Engineer: What surface does the nanobody cover on its target, the bacterial UPF0235 protein DD435_01535?

The target is MNLPATLFPTGIRLAVRLQPRASRNGIDGLIGEGKDCRLKLRLTAPPVDNAANQACREFLAKNFKIAKSQVEITGGEKSRDKVFFLQGQPELLLQRLEELLD

The starting nanobody is QVKLEESGGGLVQAGGSLRLSCAASGSTFYIFTMGWFRQAPGKEREFVADIRRKSGKTYYADSVKGRFTIYRDNYKNTVYLQMNSLKPEDTAVYYCNAASIRLLVNYWGQGTQVTVSS

Modelled complex:
């Protein structure tokens, strides 16, 4: 299985592909392979950089059951291919990722 | 540990069909997302399809959507790949995969050759 995350002692770095202007928020599984693997998200937010980035932060925080302040964009601020750092225990974050993908 | 054994590969004409099988042994099958990857000569291994352990939800690479179907039989500890409308571009060694994100494990079979002639 491809993994869209890289583990760190304080959290995970999560690679995302965003589909904006969706009818509802959701997770569409994984796309890409190896180092190019990303979690595909559908969000209702318009494809305006700040709105899309904030919508991703809120969606990830809610689904990973962490505070919004624990979610930081670390790459791709102006791209549909974004990278976020999720602060927390890596094992718990991976467990939630697996649950979200099932 | 899990041991994976693929079968069902072979030579087939373009437009034809094949069904790959992958039998798992040695560990509990139901804890894994099961999948298929393929590797053509000189290319990196690429994702083909997988099927989730609980929901049975399936995912496909764009190149195979509508032509390939993955399904699993938890009683037989076996995952299958039905491949229809085969193209020469589908020629590759096909590998079975058993994976768990939370356990950070990937197990691979030895591979089975699929060759599609024009």
């Amino acid at each position: 299985m491809n993994l869209p995350a890289t583990l760190f002692p304080t959290g995970i770095r999560l690679a995302v592909r965003l589909q904006p202007r969706a009818s509802r928020n959701g997770i569409d599984g994984l796309i890409g392979e190896g180092k190019d693997c990303r979690l595909k998200l559908r969000l209702t937010a318009p494809p305006v950089d700040n709105a899309a980035n904030q919508a991703c932060r809120e969606f990830l925080a809610k689904n990973f059951k962490i505070a919004k302040s624990q979610v930081e964009i670390t790459g791709g601020e102006k791209s549909r291919d974004k990278v976020f750092f999720l602060q927390g225990q890596p094992e718990l974050l991976l467990q939630r990722l697996e649950e979200l993908l099932d | 540990q899990v041991k994976l054994e693929e079968s069902g590969g072979g030579l087939v004409q373009a437009g034809g069909s094949l069904r790959l099988s992958c039998a798992a042994s040695g560990s509990t099958f139901y804890i894994f997302t099961m999948g298929w990857f393929r590797q053509a000569p000189g290319k990196e291994r690429e994702f083909v399809a997988d099927i989730r352990r609980k929901s049975g939800k399936t995912y496909y690479a764009d190149s195979v959507k509508g032509r390939f179907t993955i399904y699993r039989d938890n009683y037989k500890n076996t995952v299958y790949l039905q491949m229809n409308s085969l193209k020469p571009e589908d020629t590759a060694v096909y590998y079975c995969n058993a994976a768990s994100i939370r356990l950070l494990v990937n197990y691979w079979g030895q591979g089975t050759q699929v060759t599609v002639s024009s």

Analyst: It covers both ends of the target chain: the N-terminal stretch from Met1, and the last helix, which carries Leu94 and Glu98 and leads to Asp102. Numbering runs sequentially along each chain, without an antibody scheme. All structures and binding effects here are computed, and only experiments could confirm them. Each mutant edits the nanobody and is compared with the reference, the best design so far.

Engineer: What happens with Lys54→Asn in CDR2 and Ser100→Arg in CDR3?

Analyst: The pair is predicted to impair binding. In the reference, the backbone of Lys54 hydrogen-bonds to the target's Asp102, and Ser100 hydrogen-bonds to the target's Glu98. The mutant has no reliable placement, so new contacts are unknown and neither edit can be singled out.

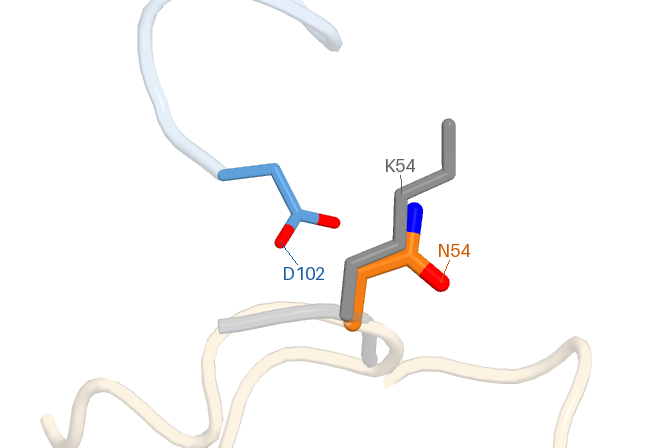
Lys54→Asn near the target's Asp102, with the old side chain gray, the new one orange and target residues blue. In every panel, a dashed line is a polar contact in that particular model; a bond that most other predictions lack is treated as absent in the text.

Engineer: And Asn106→Ala, in CDR3?

Analyst: That is predicted to improve binding, and it becomes the reference. Asn106 hydrogen-bonds to the backbone of the target's Met1, whereas alanine simply rests against that residue. The binder also loses Ala99's contact with Met1 and Arg53's salt bridge to the target's Glu98, so the contacts don't explain the gain.

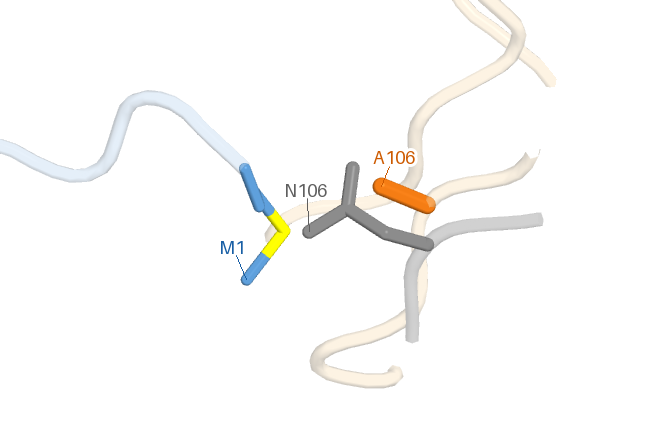
Asn106→Ala beside the target's Met1.

Engineer: What about Ser100→Pro with Val105→Met, both in CDR3?

Analyst: Together they are predicted to be very harmful. Ser100 hydrogen-bonds to the target's Glu98, Val105 grazes its Met1, and the mutant has no dependable bound arrangement. Proline lacks the hydroxyl and restricts the backbone, which may matter, but the methionine could contribute too.

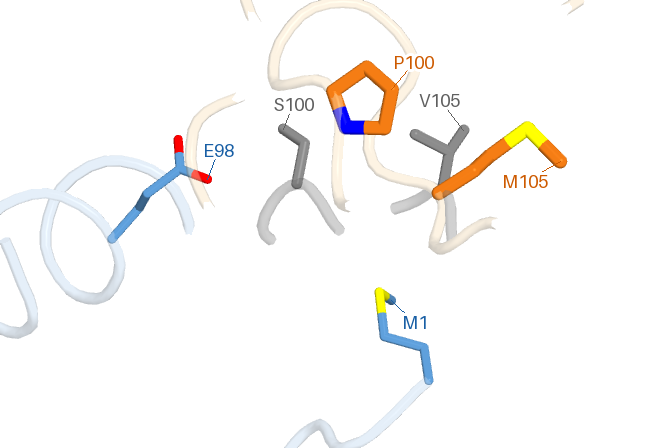
Ser100→Pro and Val105→Met laid onto the reference pose, with the target's Met1 and Glu98.

Engineer: Suppose we combine Ser55→Ile in CDR2 with Ser100→Tyr and Ala106→Leu.

Analyst: This mutant is predicted to impair binding severely. The serines hydrogen-bond to the target's Asp102 and Glu98 respectively, and Ala106 lies against its Met1. All three side chains grow, so crowding or lost polar contacts are plausible, but no trustworthy complex emerges to tell us.

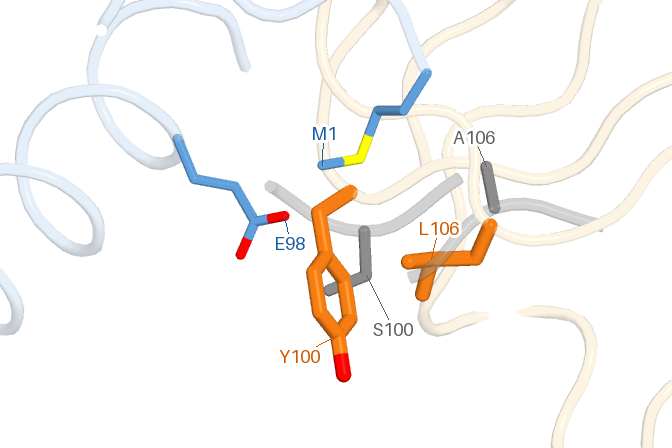
Ser100→Tyr and Ala106→Leu laid onto the reference pose, near the target's Met1 and Glu98.

Engineer: How about Arg53→Thr in CDR2, with Val105→Ala and Ala106→Asn?

Analyst: The combination is predicted to be helpful, and all three edits carry forward. Thr53 gives up arginine's salt bridge to the target's Asp102, Ala105 brushes the target's Leu3 instead of Met1, and Asn106 restores the hydrogen bond to Met1's backbone.

The binder also shifts. Its Phe32 now meets the target's Met1, Glu98 and Leu101, while its Phe47 loses a backbone hydrogen bond to Glu33 and its Arg52 stops leaning on Leu101 and Asp102. The new aromatic contacts may outweigh those losses, though no single edit can take the credit.

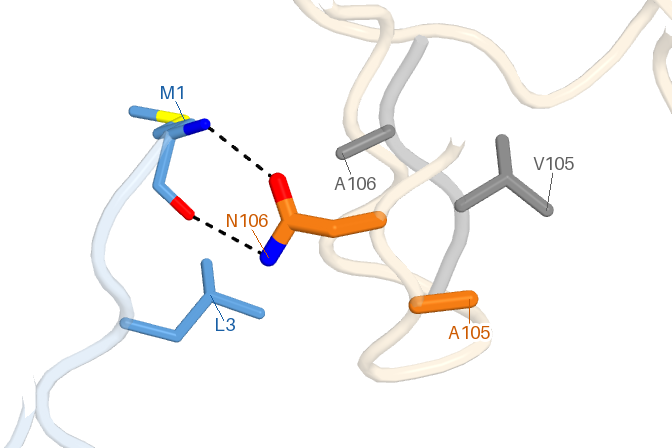
Ala106→Asn and Val105→Ala beside the target's Met1 and Leu3.

Engineer: What does Arg102→Tyr do in CDR3?

Analyst: It is predicted to be highly harmful. The binder's Arg102 lies along Gln95 and Glu98 of the target helix, and with tyrosine the binder's position becomes uncertain. A flexible, positive side chain probably suits that polar, acidic face better than a rigid, neutral ring.

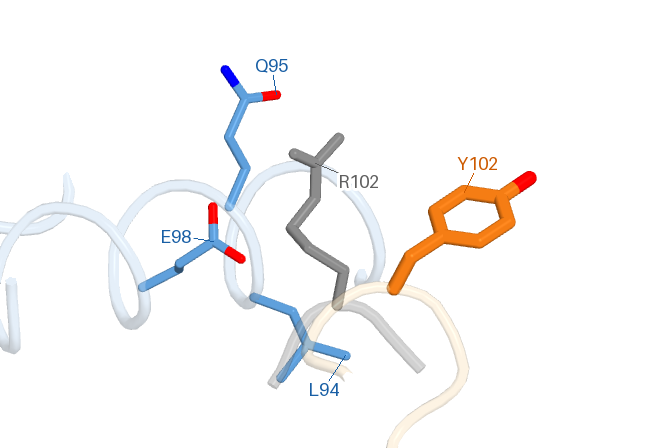
Arg102→Tyr laid onto the reference pose, with the target's Leu94, Gln95 and Glu98.

Engineer: And Asn106→Ile?

Analyst: Isoleucine is predicted to impair binding sharply. It touches the target's Met1, Asn2 and Leu3, and the binder's framework Phe37 reaches Met1, but asparagine's hydrogen bond to the Met1 backbone is gone. Since alanine also lacks that bond and was favored earlier, the branched bulk may be part of the problem.

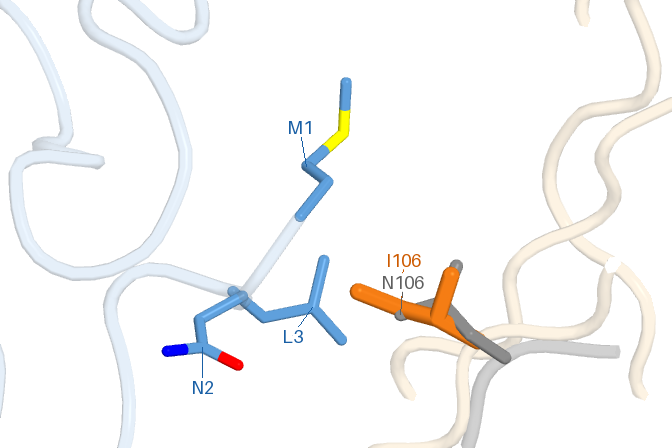
Asn106→Ile with the target's Met1, Asn2 and Leu3.

Engineer: What about Lys57→Asn in CDR2 and Leu104→Ile in CDR3?

Analyst: They are predicted to be harmless but bring no gain, so the reference stays. Asn57 loses lysine's hydrogen bond to the backbone of the target's Asp102 and only skims that residue, while the binder's Arg52 gains contact with it. Ile104 meets the target's Leu3, Leu7 and Leu94 just as leucine does, suggesting that either shape fits this hydrophobic patch.

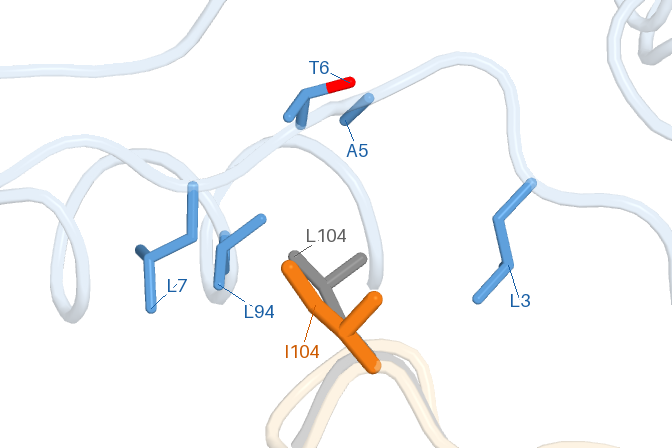
Leu104→Ile among the target's Leu3, Ala5, Thr6, Leu7 and Leu94.

Engineer: Take Ala99→Val, Ile101→Thr and Arg102→Thr, all in CDR3.

Analyst: That set is predicted to do serious harm. In the reference, Ala99 touches the target's Met1, Ile101 nestles against its Leu97, Glu98 and Leu101, and Arg102 covers its Gln95 and Glu98. The mutant finds no convincing fit. Added bulk, lost hydrophobic surface and lost charge are all possible causes.

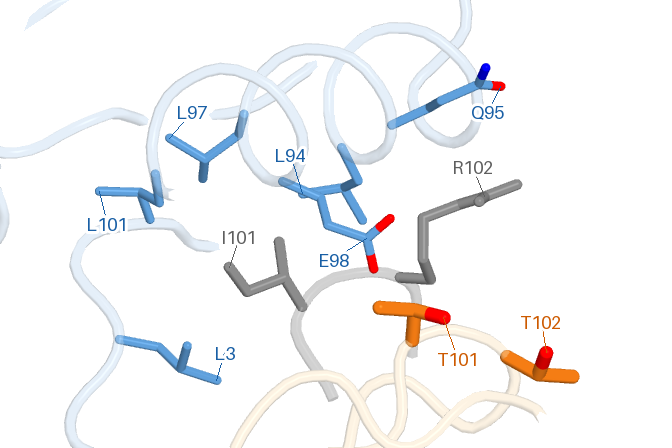
Ile101→Thr and Arg102→Thr laid onto the reference pose, facing the target's Leu3 and its helix from Leu94 to Leu101.

Engineer: What comes of Tyr30→Arg in CDR1?

Analyst: This edit is predicted to improve binding and joins the reference. Both side chains make only glancing contact with the target's Glu98. Elsewhere, the binder's Phe37 and Ile101 gain contact with the target's Met1, and its Leu104 with Ala5. A positive charge near the acidic helix might help, but no salt bridge from Arg30 appears.

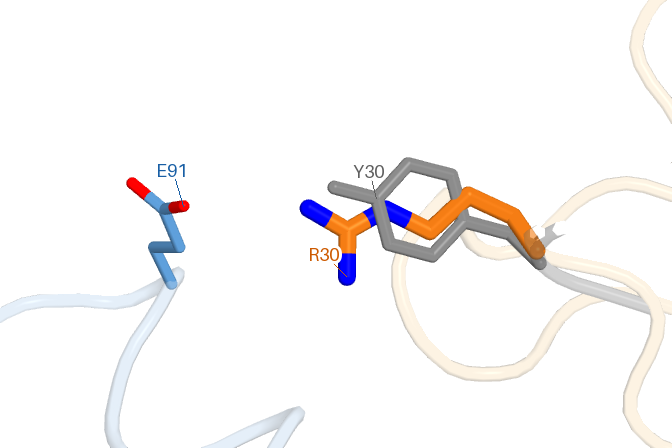
Tyr30→Arg with the target's Glu91.

Engineer: And Asn97→Val, at the base of CDR3?

Analyst: It is predicted to impair binding heavily. The binder's Asn97 hydrogen-bonds to the backbone of the target's Met1, and the mutant cannot be placed with any certainty. Valine's side chain cannot make that bond, which may leave the target's N-terminus without an anchor.

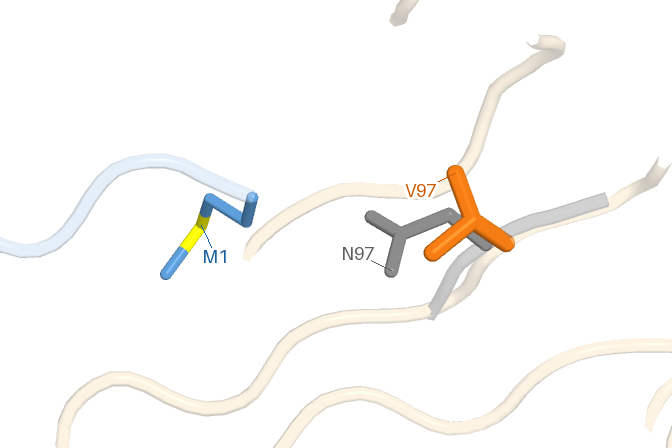
Asn97→Val near the target's Met1.

Engineer: How does Ala99→Leu fare?

Analyst: Leucine there is predicted to be very harmful. Ala99 sits against the target's Met1, and enlarging it leaves no credible complex. The likely reading is that there is room for a methyl group and little more.

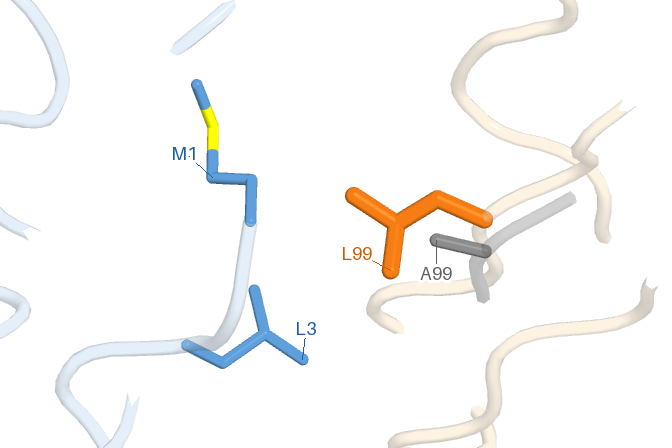
Ala99→Leu beside the target's Met1 and Leu3.

Engineer: What about Ile31→Pro in CDR1?

Analyst: That is predicted to impair binding greatly. Ile31 has no lasting contact with the target, so contacts don't explain why the mutant's placement is unresolved. Proline might distort the loop that presents the binder's neighboring Phe32.

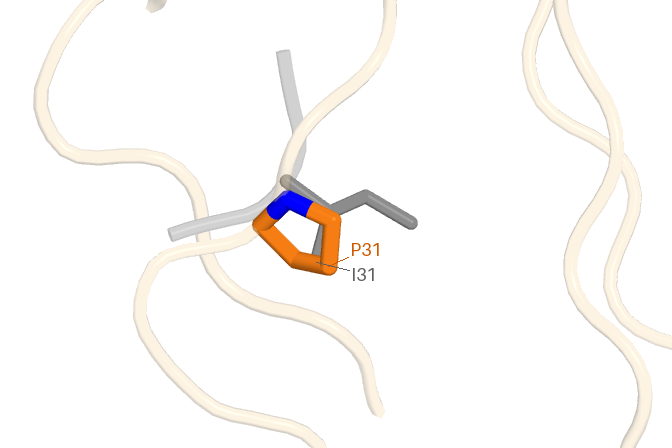
Ile31→Pro, with no target residue close enough to be drawn.

Engineer: And Asn106→Val?

Analyst: Valine is predicted to be strongly harmful. It trades the hydrogen bond to the target's Met1 backbone for contact with Met1, Asn2 and Leu3, while the binder's Phe32, Ala99 and Ile101 all lose Met1. As with isoleucine, a branched hydrophobic side chain seems to suit this spot poorly, despite touching more of the target.

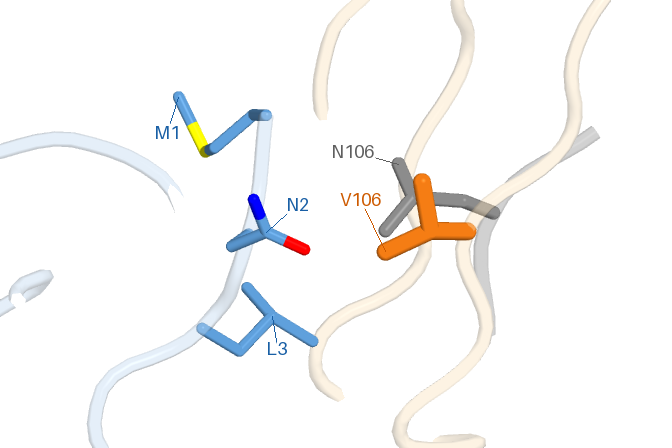
Asn106→Val with the target's Met1, Asn2 and Leu3.

Engineer: What does Arg102→Asn give?

Analyst: It is predicted to impair binding by a wide margin. Arginine's contacts with the target's Gln95 and Glu98 give way to an uncertain arrangement. Asparagine and tyrosine can both hydrogen-bond, so polarity alone seems insufficient, and arginine's charge and flexible reach probably matter.

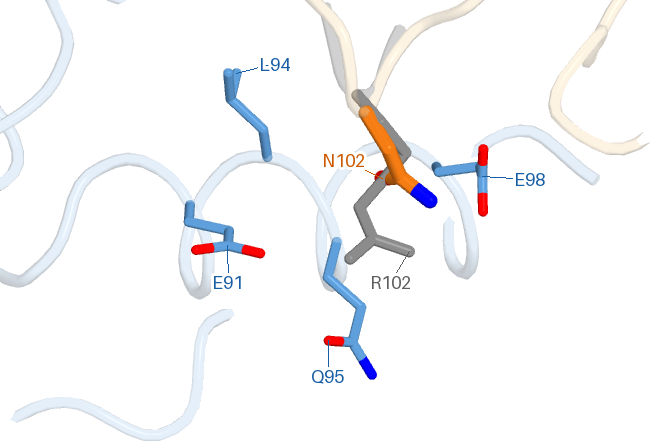
Arg102→Asn laid onto the reference pose, with the target's Glu91, Leu94, Gln95 and Glu98.

Engineer: Consider Thr33→Ser in CDR1 with Leu103→Ile in CDR3.

Analyst: These are predicted to be helpful, and the mutant becomes the reference. Thr33 presses against the target's Met1, whereas serine just brushes it. Neither side chain at binder position 103 holds a contact, and the binder's Ile101 loses touch with the target's Leu101. The contacts offer no clear reason for the gain, and the two edits cannot be separated.

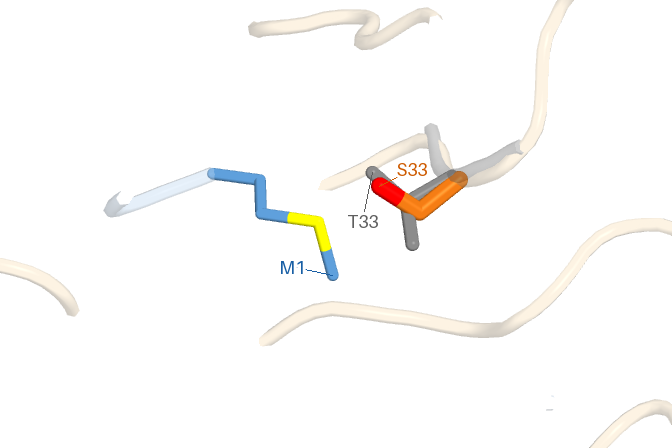
Thr33→Ser beside the target's Met1.

Engineer: What about Lys54→Gly, Asn97→Asp and Ala105→Glu?

Analyst: The three are predicted to impair binding drastically. Lys54 and Ala105 only graze the target's Asp102 and Leu3 respectively, while Asn97 hydrogen-bonds to its Met1 backbone. No reliable complex results. Aspartate cannot donate a hydrogen bond as asparagine can, and the added negative charge may suit this acidic target poorly, but the cause isn't isolated.

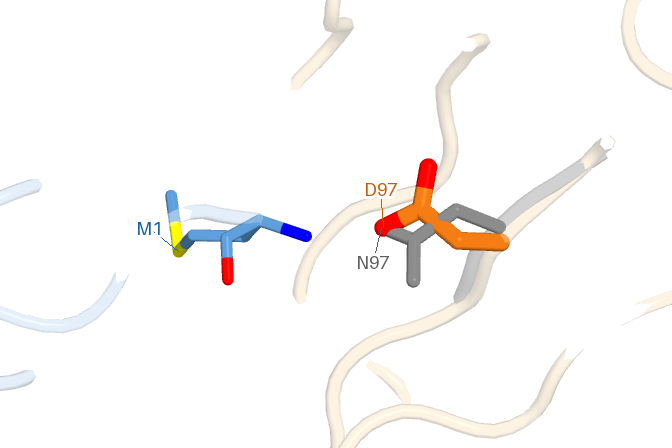
Asn97→Asp laid onto the reference pose, near the target's Met1.

Engineer: And Ser55→His with Tyr59→Val, both in CDR2?

Analyst: This pair is predicted to be very harmful. Ser55 hydrogen-bonds to the target's Asp102 through both backbone and side chain, whereas histidine hardly reaches it. Valine loses tyrosine's faint contact with the target's Leu101.

The binder's Arg52 gains a salt bridge to Asp102 and its Ile101 regains Leu101, but its Phe32 loses Asp102 and its Phe37 loses Met1 and Asn2. Losing the serine's bonds is a plausible cause, though valine may share the blame.

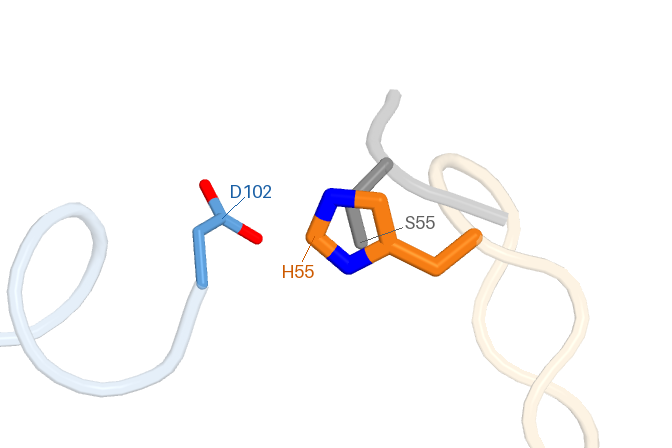
Ser55→His beside the target's Asp102.

Engineer: What happens with Asn97→Ile?

Analyst: Isoleucine is predicted to impair binding severely. Like valine, it removes the side chain that hydrogen-bonds to the target's Met1 backbone, and it leaves the binder without a dependable placement. That suggests hydrophobic bulk cannot replace the amide.

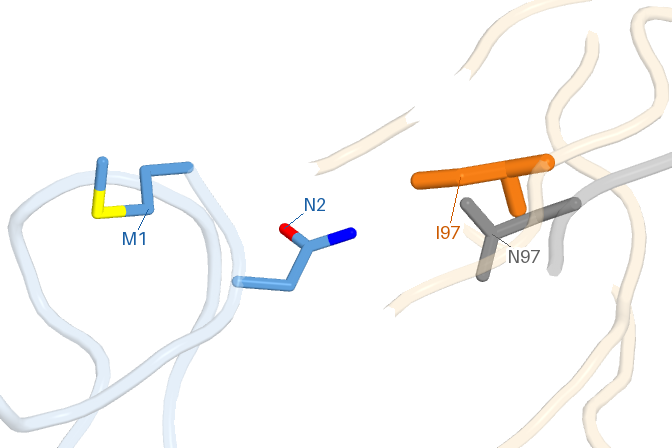
Asn97→Ile near the target's Met1 and Asn2.

Engineer: Which design is best overall?

Analyst: The one carrying Tyr30→Arg, Thr33→Ser, Arg53→Thr, Leu103→Ile and Val105→Ala. It is predicted to bind far better than the start, with a confidently modelled interface.

Its sequence is QVKLEESGGGLVQAGGSLRLSCAASGSTFRIFSMGWFRQAPGKEREFVADIRTKSGKTYYADSVKGRFTIYRDNYKNTVYLQMNSLKPEDTAVYYCNAASIRILANYWGQGTQVTVSS

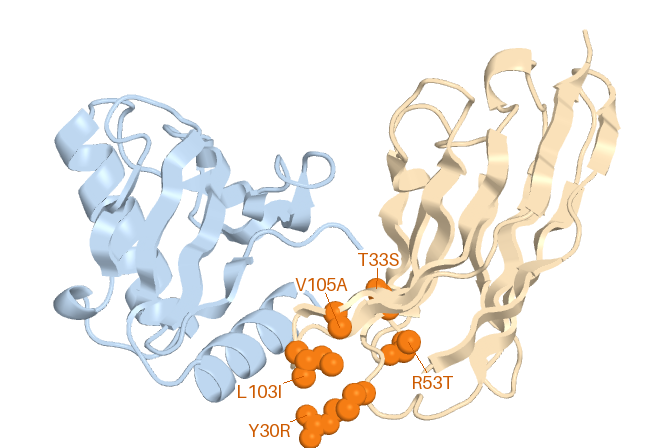
The whole final complex, with the target pale blue, the binder pale orange and side chains that differ from the start as orange spheres.

Engineer: So what does this target want from a binder?

Analyst: The predictions favor a binder that holds both ends of the chain. At the target's Met1, they favor Asn97 and Asn106 bonding to the backbone and a small Ala99, with the binder's Phe32 and Phe37 close by. Alanine at 106 also does well in an earlier background.

Along the target helix, they favor the binder's hydrophobic Ile101 against Leu97 and Glu98, and its Arg102, which forms a salt bridge with Glu98 in the final design. Binder position 104 takes leucine or isoleucine against the target's Leu3, Leu7 and Leu94. A small, polar Ser55 appears to suit the target's Asp102, although it is only ever changed alongside other residues, as are Ile101 and Ser100.

In the binder, the predictions argue against valine or isoleucine at 97 and 106, leucine at 99, tyrosine or asparagine at 102, and proline at 31. The favored designs keep those central contacts and differ from the start mainly at positions that end up touching the target lightly or not at all.